Engineer: The target is a nitroreductase family deazaflavin-dependent oxidoreductase from Chloroflexota: MSRIPESVQFHLETDMVIDITTTGRRTGLPRRIEIWAHYMRGKIFIASRPGKRSWHSNMISNKNFMIHFKGTLPTNLPAIARPVFDKSEREEIFGIIRQETSFEERKNMVVNEWVEMGCLVEATLK

The starting binder is a nanobody, numbered sequentially along its chain: QVQLVESGGGLVQAGGSLRLSCAASGSLLNIGYMGWYRQAPGKERELVAAIASRSGFPYYADSVKGRFTISRDNAKNTVYLQMNSLKPEDTAVYYCAARSYTTLYLYWGQGTQVTVSS

Where does it sit?

Analyst: On a patch of helix and loop. Binder Tyr33, Ala50, Ala52, Phe57 and Tyr59 surround target Phe10, while binder Tyr33, Tyr37 and Arg99 hydrogen-bond to target Thr72. At the edge, binder Lys65 forms a salt bridge with target Glu6. All structures and binding effects here are computed, not measured.

Engineer: How does the mutation Y33R, in CDR1, change binding?

Analyst: It is predicted to boost binding, so it carries forward. Arginine keeps tyrosine's contact with target Phe10 but gives up Thr72, hydrogen bond included. Elsewhere, binder Arg54 gains a hydrogen bond to target Ser102. That trade doesn't clearly explain the gain.

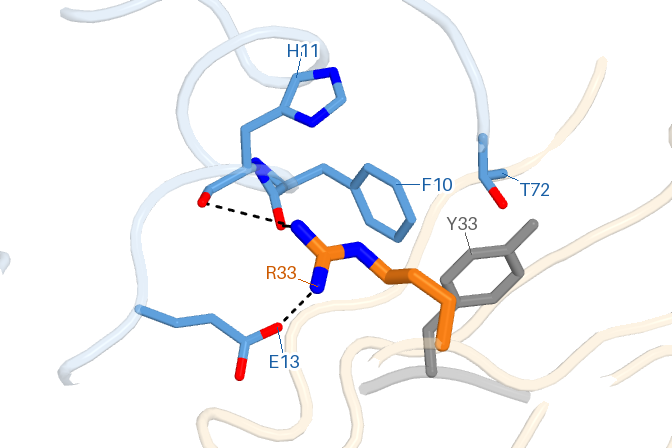
Y33R near target Phe10, His11, Glu13 and Thr72, with the old side chain gray, the new one orange and target residues blue. Each close-up shows one of several predicted models, with close polar atoms joined by dashes; only those that persist from model to model count as bonds in the text.

Engineer: Does L104H, in CDR3, make the binder less effective?

Analyst: Yes, far less effective in the prediction. Leucine rests against target Lys70, and with histidine the binder has no reliable placement. A polar ring may be a poor substitute beside the lysine's hydrocarbon stem.

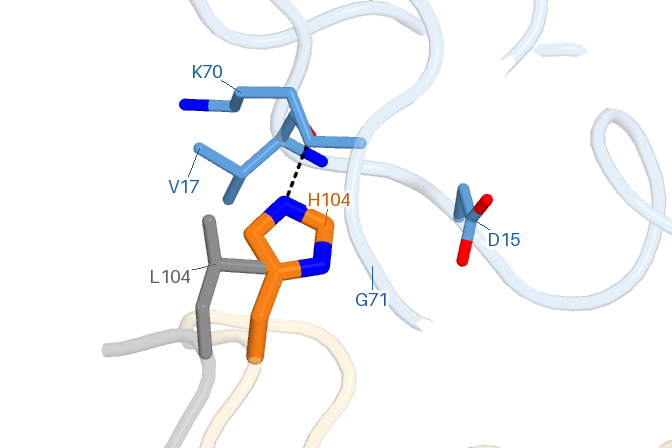
L104H beside target Asp15, Val17, Lys70 and Gly71.

Engineer: Would ordering S55N with T102F give me a better binder than I have now?

Analyst: No, a much worse one is expected. Binder Ser55 in CDR2 only grazes target Glu13, as Thr102 in CDR3 does target Val17. With both enlarged, the complex becomes uncertain. Crowding is possible, but neither mutation can be singled out.

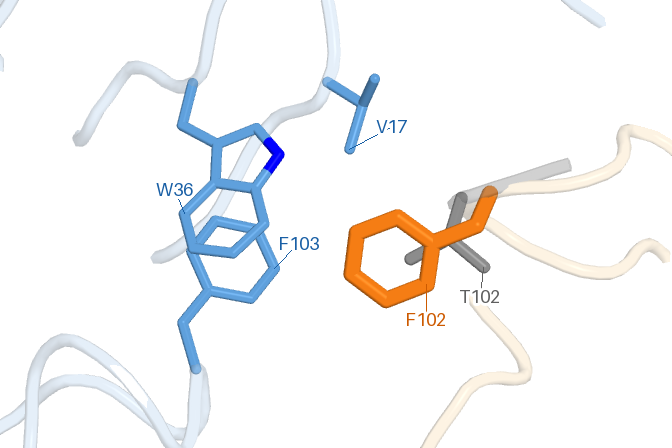
T102F near target Val17, Trp36 and Phe103.

Engineer: What happens if we go with R54K and Y59K in CDR2?

Analyst: Predicted binding gets much weaker, with no trustworthy pose. Binder Arg54 hydrogen-bonds to target Ser102, and Tyr59 lies against target Ser7, Phe10 and Leu73. Lysine keeps the charge at 54 but puts a charge on a largely nonpolar patch at 59, which may be the costlier change.

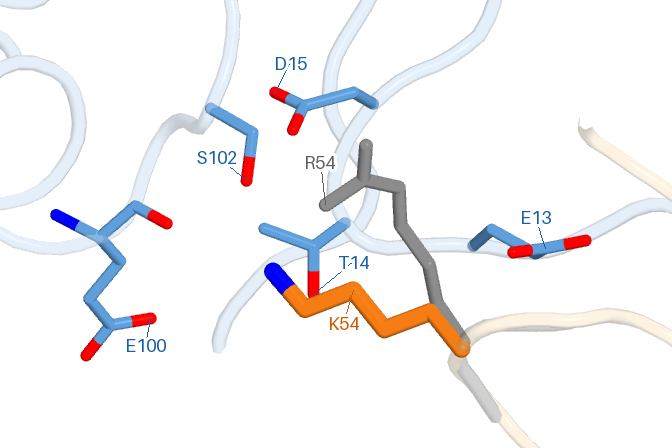
R54K laid onto the earlier design's pose, near target Glu13, Thr14, Asp15, Glu100 and Ser102.

Engineer: Is F57Y with Y101R a downgrade from the best design so far?

Analyst: No, a predicted upgrade, and both mutations stay. In CDR2, Tyr57 keeps target Gln9 and Phe10 and trades Glu6 for Glu13. In CDR3, Tyr101 touches target Phe103, whereas Arg101 lies against target Met16, pairs backbones with it and hydrogen-bonds to the Glu100 backbone.

Binder Thr102 adds a backbone hydrogen bond with target Trp36, and binder Leu104 meets target Asp15 and Val17, though binder Arg54 loses its bond to Ser102. CDR3 seems better seated, but this step can't divide the credit.

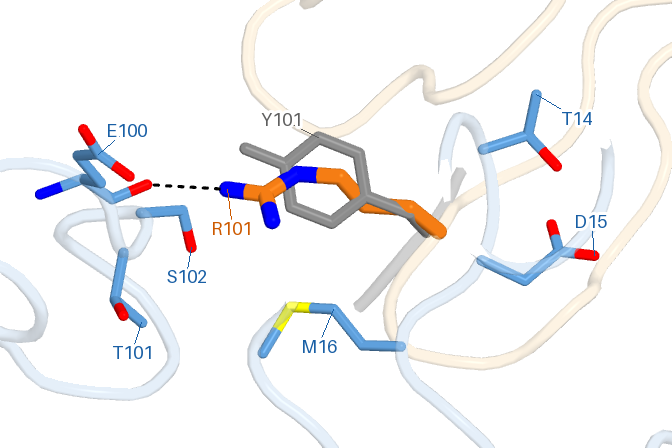
Y101R near target Thr14, Asp15, Met16 and Glu100, with the old binder laid onto the new pose.

Engineer: What do G32M and Y59F do to binding?

Analyst: They erode it sharply in the model, leaving the binder's position unresolved. Gly32 in CDR1 just brushes target Glu13 and Thr14, so methionine may not fit. Binder Tyr59, against target Ser7 and Phe10, loses only its hydroxyl, but that can't be assumed harmless.

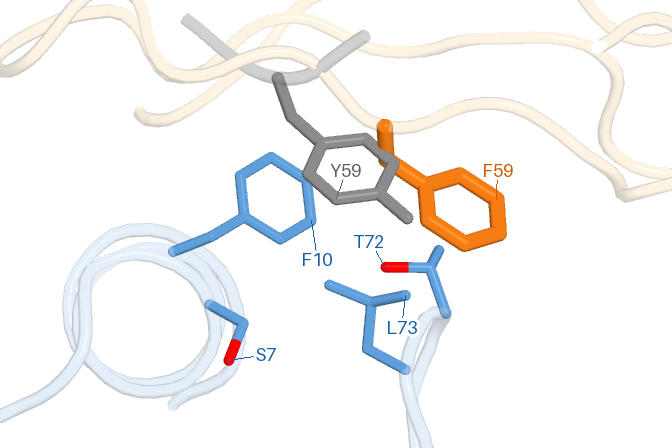
Y59F beside target Ser7, Phe10, Thr72 and Leu73.

Engineer: Do R33L and P58Y make the binder less effective?

Analyst: Yes, much less, by prediction, and no dependable complex emerges. Binder Arg33 touches target Phe10 and Thr14, while Pro58 in CDR2 hardly reaches Phe10. Leucine may be too short to span that surface, or losing proline may loosen the loop.

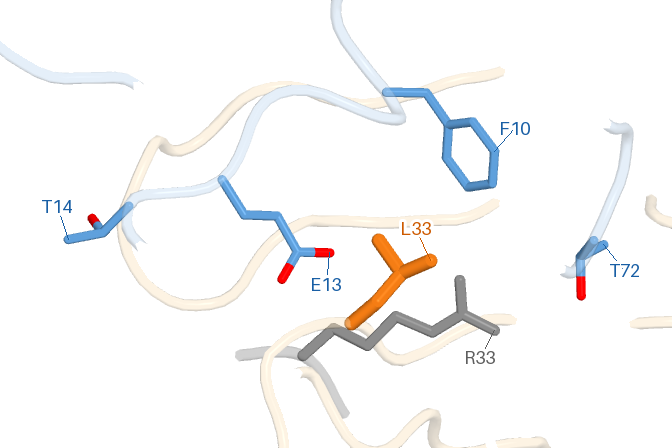
R33L near target Phe10, Glu13, Thr14 and Thr72.

Engineer: Would A52G with Y57W be a better binder to order?

Analyst: No, a far worse one is predicted. Binder Ala52 touches target Glu13, but glycine makes no lasting contact. The binder docks differently, with Trp57 against target Tyr39, Arg41 and Gly42 instead of Gln9, Phe10 and Glu13. A lost methyl and a larger ring may together spoil CDR2's fit on the helix.

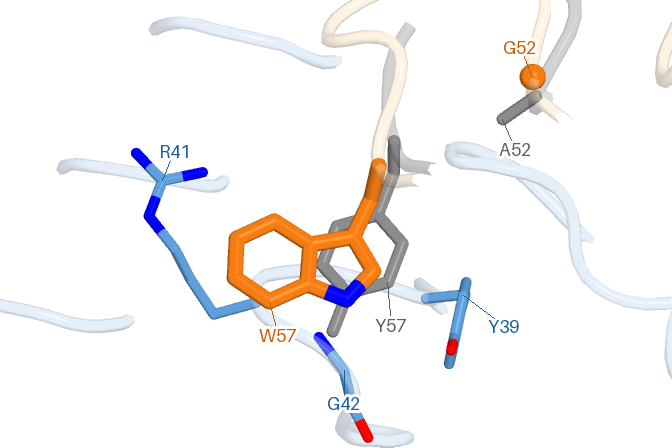
Y57W and A52G with target Tyr39, Arg41 and Gly42, the old binder laid onto the new pose.

Engineer: What happens with Y57L and R101H?

Analyst: Computed binding gets far weaker, and the docking is uncertain. The binder gives up the aromatic ring against target Gln9, Phe10 and Glu13, along with the arginine at target Met16 and Glu100. Histidine is shorter and mostly neutral, so it may not do arginine's job, though either loss could be responsible.

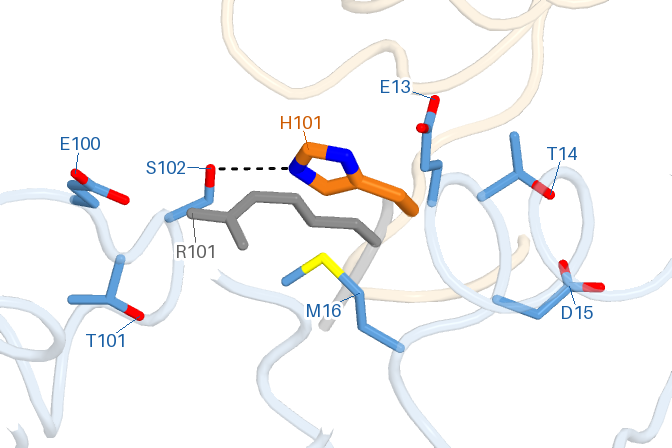
R101H near target Asp15, Met16, Glu100 and Ser102.

Engineer: Should Y57F with R101K be considered a downgrade?

Analyst: Yes, a large predicted downgrade, and the pose shifts. Binder Phe57 returns to target Glu6, Gln9 and Phe10. Binder Lys101 forms a salt bridge with target Asp15 and a hydrogen bond to Ser102, abandoning Met16 and Glu100.

Binder Arg99 loses its own bridge to Asp15, and Thr102 its bond to target Trp36. Binder Arg33 gains bonds to the backbone of target Phe10 and His11, apparently too little to compensate. Keeping the charge at 101 doesn't keep the geometry here.

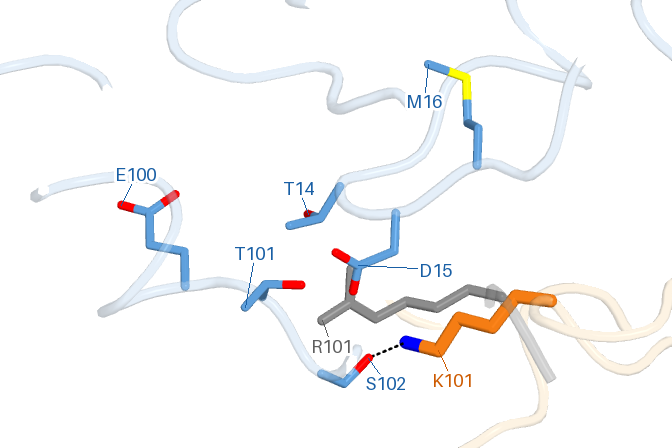
R101K among target Asp15, Met16, Glu100 and Ser102.

Engineer: How do R101W and L104K change binding?

Analyst: They are expected to erode it severely, with no credible placement left. A bulky ring replaces the arginine at target Met16, and a charge replaces the leucine against target Asp15 and Val17. Any attraction between lysine and Asp15 appears insufficient to rescue the pair.

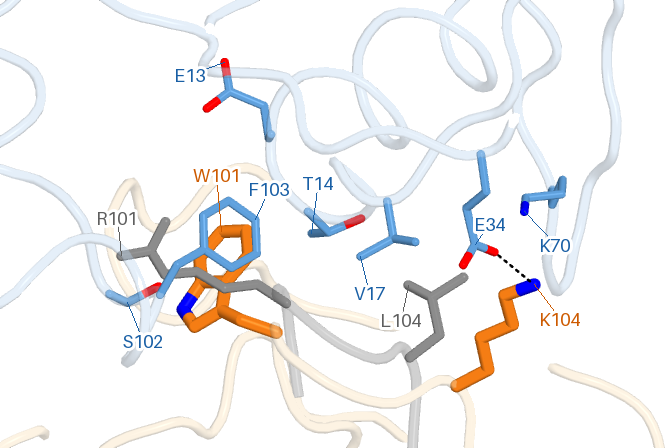
R101W and L104K near target Thr14, Val17, Lys70 and Phe103.

Engineer: Do L29F and R33Y, both in CDR1, leave the binder less effective?

Analyst: No, the prediction is more effective, and both are kept. Binder Leu29 touches target Ser102, while Phe29 has no consistent partner. Tyr33 covers target Phe10 and Thr14, as arginine does.

Elsewhere, binder Tyr37 gains a hydrogen bond to target Thr72, binder Arg99 bonds to the Thr14 backbone, and binder Arg101 pairs backbones with target Val17. The bond from binder Thr102 to Trp36 goes. This reverses the first step, so the better residue at 33 may depend on its surroundings, or Phe29 may help indirectly.

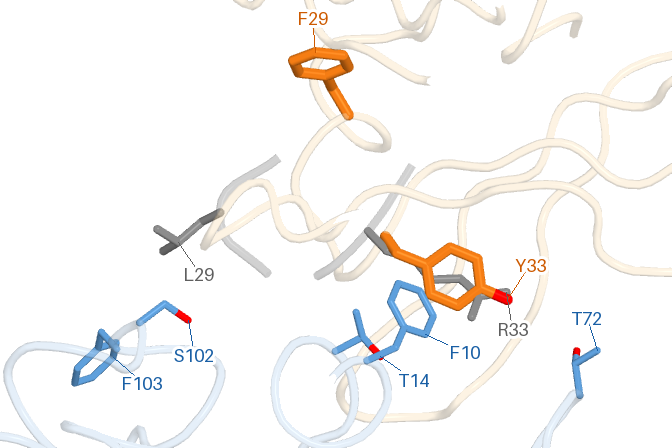
R33Y and L29F with target Phe10, Thr14, Thr72, Ser102 and Phe103.

Engineer: Would ordering S55P with L104V get me a better binder?

Analyst: No, a much worse one in the model, without a convincing pose. Proline can't reproduce the hydrogen bond from binder Ser55 to target Glu13, and it constrains the loop. Valine stays nonpolar but may fall short of target Val17 and Lys70, which leucine reaches.

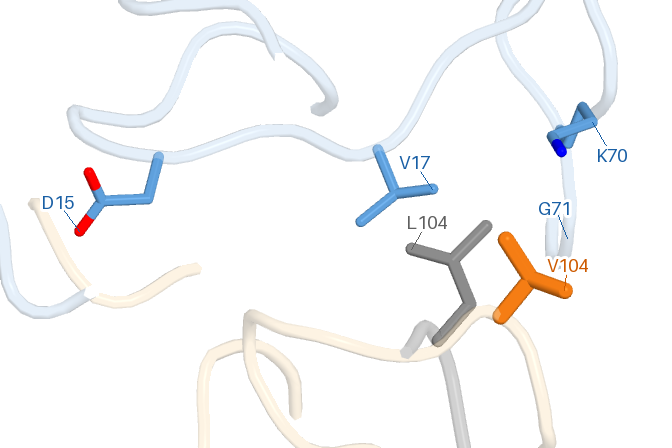
L104V beside target Asp15, Val17, Lys70 and Gly71.

Engineer: What happens if we take R99F and L104H in CDR3?

Analyst: Predicted binding gets far weaker, and the binder finds no definite position. Phenylalanine can supply neither arginine's salt bridge to target Asp15 nor its hydrogen bond to the Thr14 backbone. Histidine replaces the leucine against target Val17 and Lys70, a mutation already unfavorable alone in an earlier design.

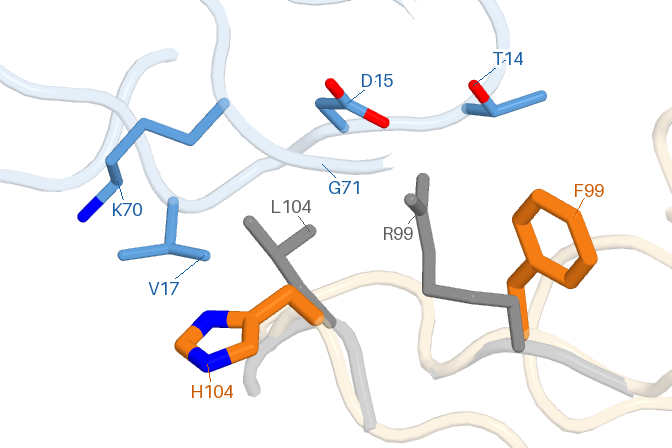
L104H and R99F laid onto the earlier design's pose, near target Thr14, Asp15, Val17 and Lys70.

Engineer: Is L104S with L106D, both in CDR3, a downgrade?

Analyst: Yes, a steep computed downgrade. Serine loses leucine's contact with target Val17 and Lys70, and binder position 106 has no regular partner before or after. Binder Arg99 lets go of target Thr14 and Asp15, and Arg101 loses its backbone pairing with target Met16. Binder Arg54 gains a bond to the target's Glu100 backbone and binder Thr102 meets target Phe103, but CDR3 seems to have slipped from its seat.

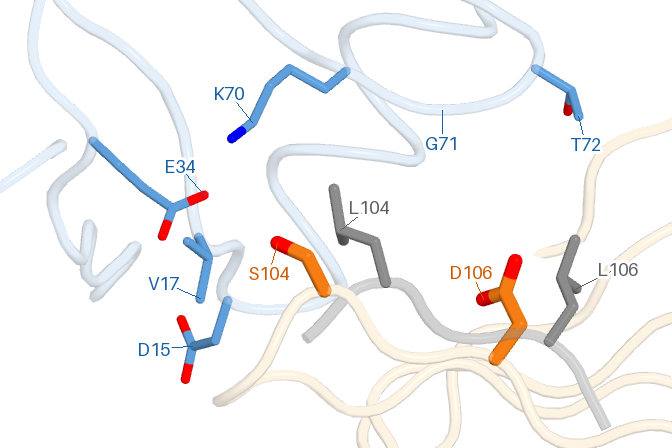
L104S and L106D near target Asp15, Val17, Glu34 and Lys70.

Engineer: What does R99F do by itself?

Analyst: It is predicted to erode binding badly, with no secure pose, so the earlier pair's loss needs no help from His104. The likely reason is that the binder's arginine supplies charge and hydrogen-bond donors for target Asp15 and Thr14, and phenylalanine has neither.

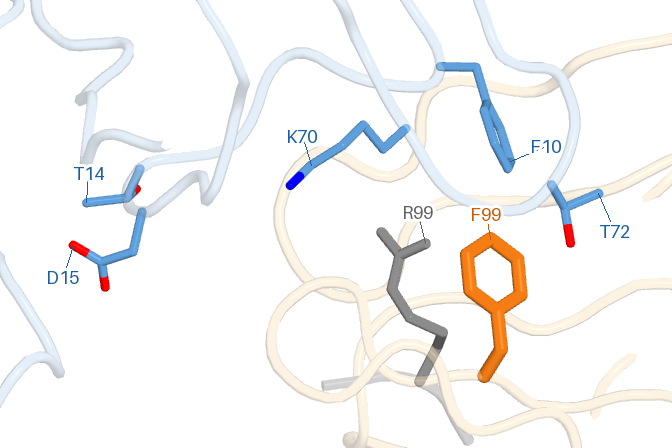
R99F near target Phe10, Thr14, Asp15 and Thr72.

Engineer: Does R101L make the binder less effective?

Analyst: Yes, less effective as modelled, though the drop is smaller than with R99F. Binder Arg101 pairs backbones with target Met16 and Val17, bonds to the Glu100 backbone and forms a salt bridge with Glu105. Leucine instead leans on target Asp15, Ser102 and Phe103.

Binder Arg99 moves from target Thr14 and Asp15 to Gly71 and Thr72, and binder Arg54 loses a salt bridge to target Glu100. Arginine's side chain therefore seems to hold the loop where the other bonds can form.

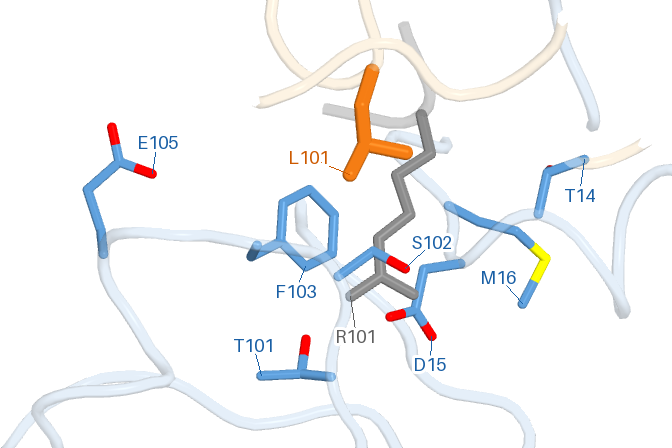
R101L among target Asp15, Met16, Ser102, Phe103 and Glu105.

Engineer: Which design is best overall?

Analyst: The one carrying L29F, F57Y and Y101R, with Tyr33 restored. It is predicted to bind far better than the start, with a confidently modelled interface: QVQLVESGGGLVQAGGSLRLSCAASGSLFNIGYMGWYRQAPGKERELVAAIASRSGYPYYADSVKGRFTISRDNAKNTVYLQMNSLKPEDTAVYYCAARSRTTLYLYWGQGTQVTVSS

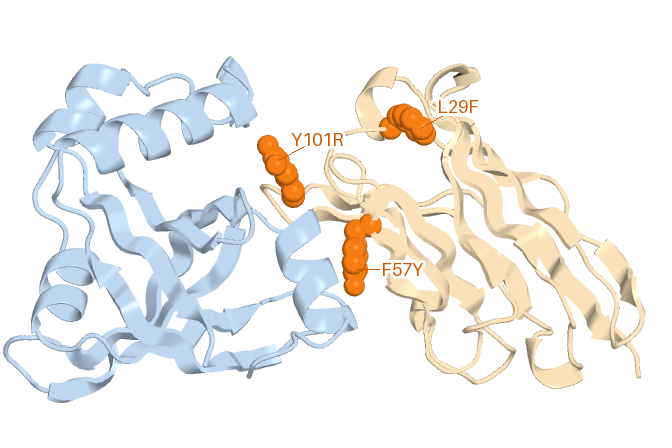
The final complex, with the target pale blue, the binder pale orange and side chains that differ from the start as orange spheres.

Engineer: So what does this target want from a binder?

Analyst: The predictions favor aromatic cover around target Phe10, from binder Tyr33, Tyr57 and Tyr59, with small alanines at 50 and 52. Arginine also serves at 33 in some settings. Binder Tyr37 and Leu47 hold the target's Thr72 and Leu73 loop, and binder Ser55 bonds to target Glu13.

They also favor positive partners for the target's acids: binder Arg99 for Asp15, Arg101 for Glu105, Arg54 for Glu100 and Lys65 for Glu6. CDR3 does best pairing backbones with target Met16 and Val17, with binder Leu104 against Val17 and Lys70.

The clearest things to avoid, each shown by a single mutation, are phenylalanine at binder position 99, leucine at 101 and histidine at 104. Other replacements for Arg101 or Leu104, and bulkier residues at lightly touching positions, also fare poorly in the predictions, but only in pairs, so their individual costs remain uncertain.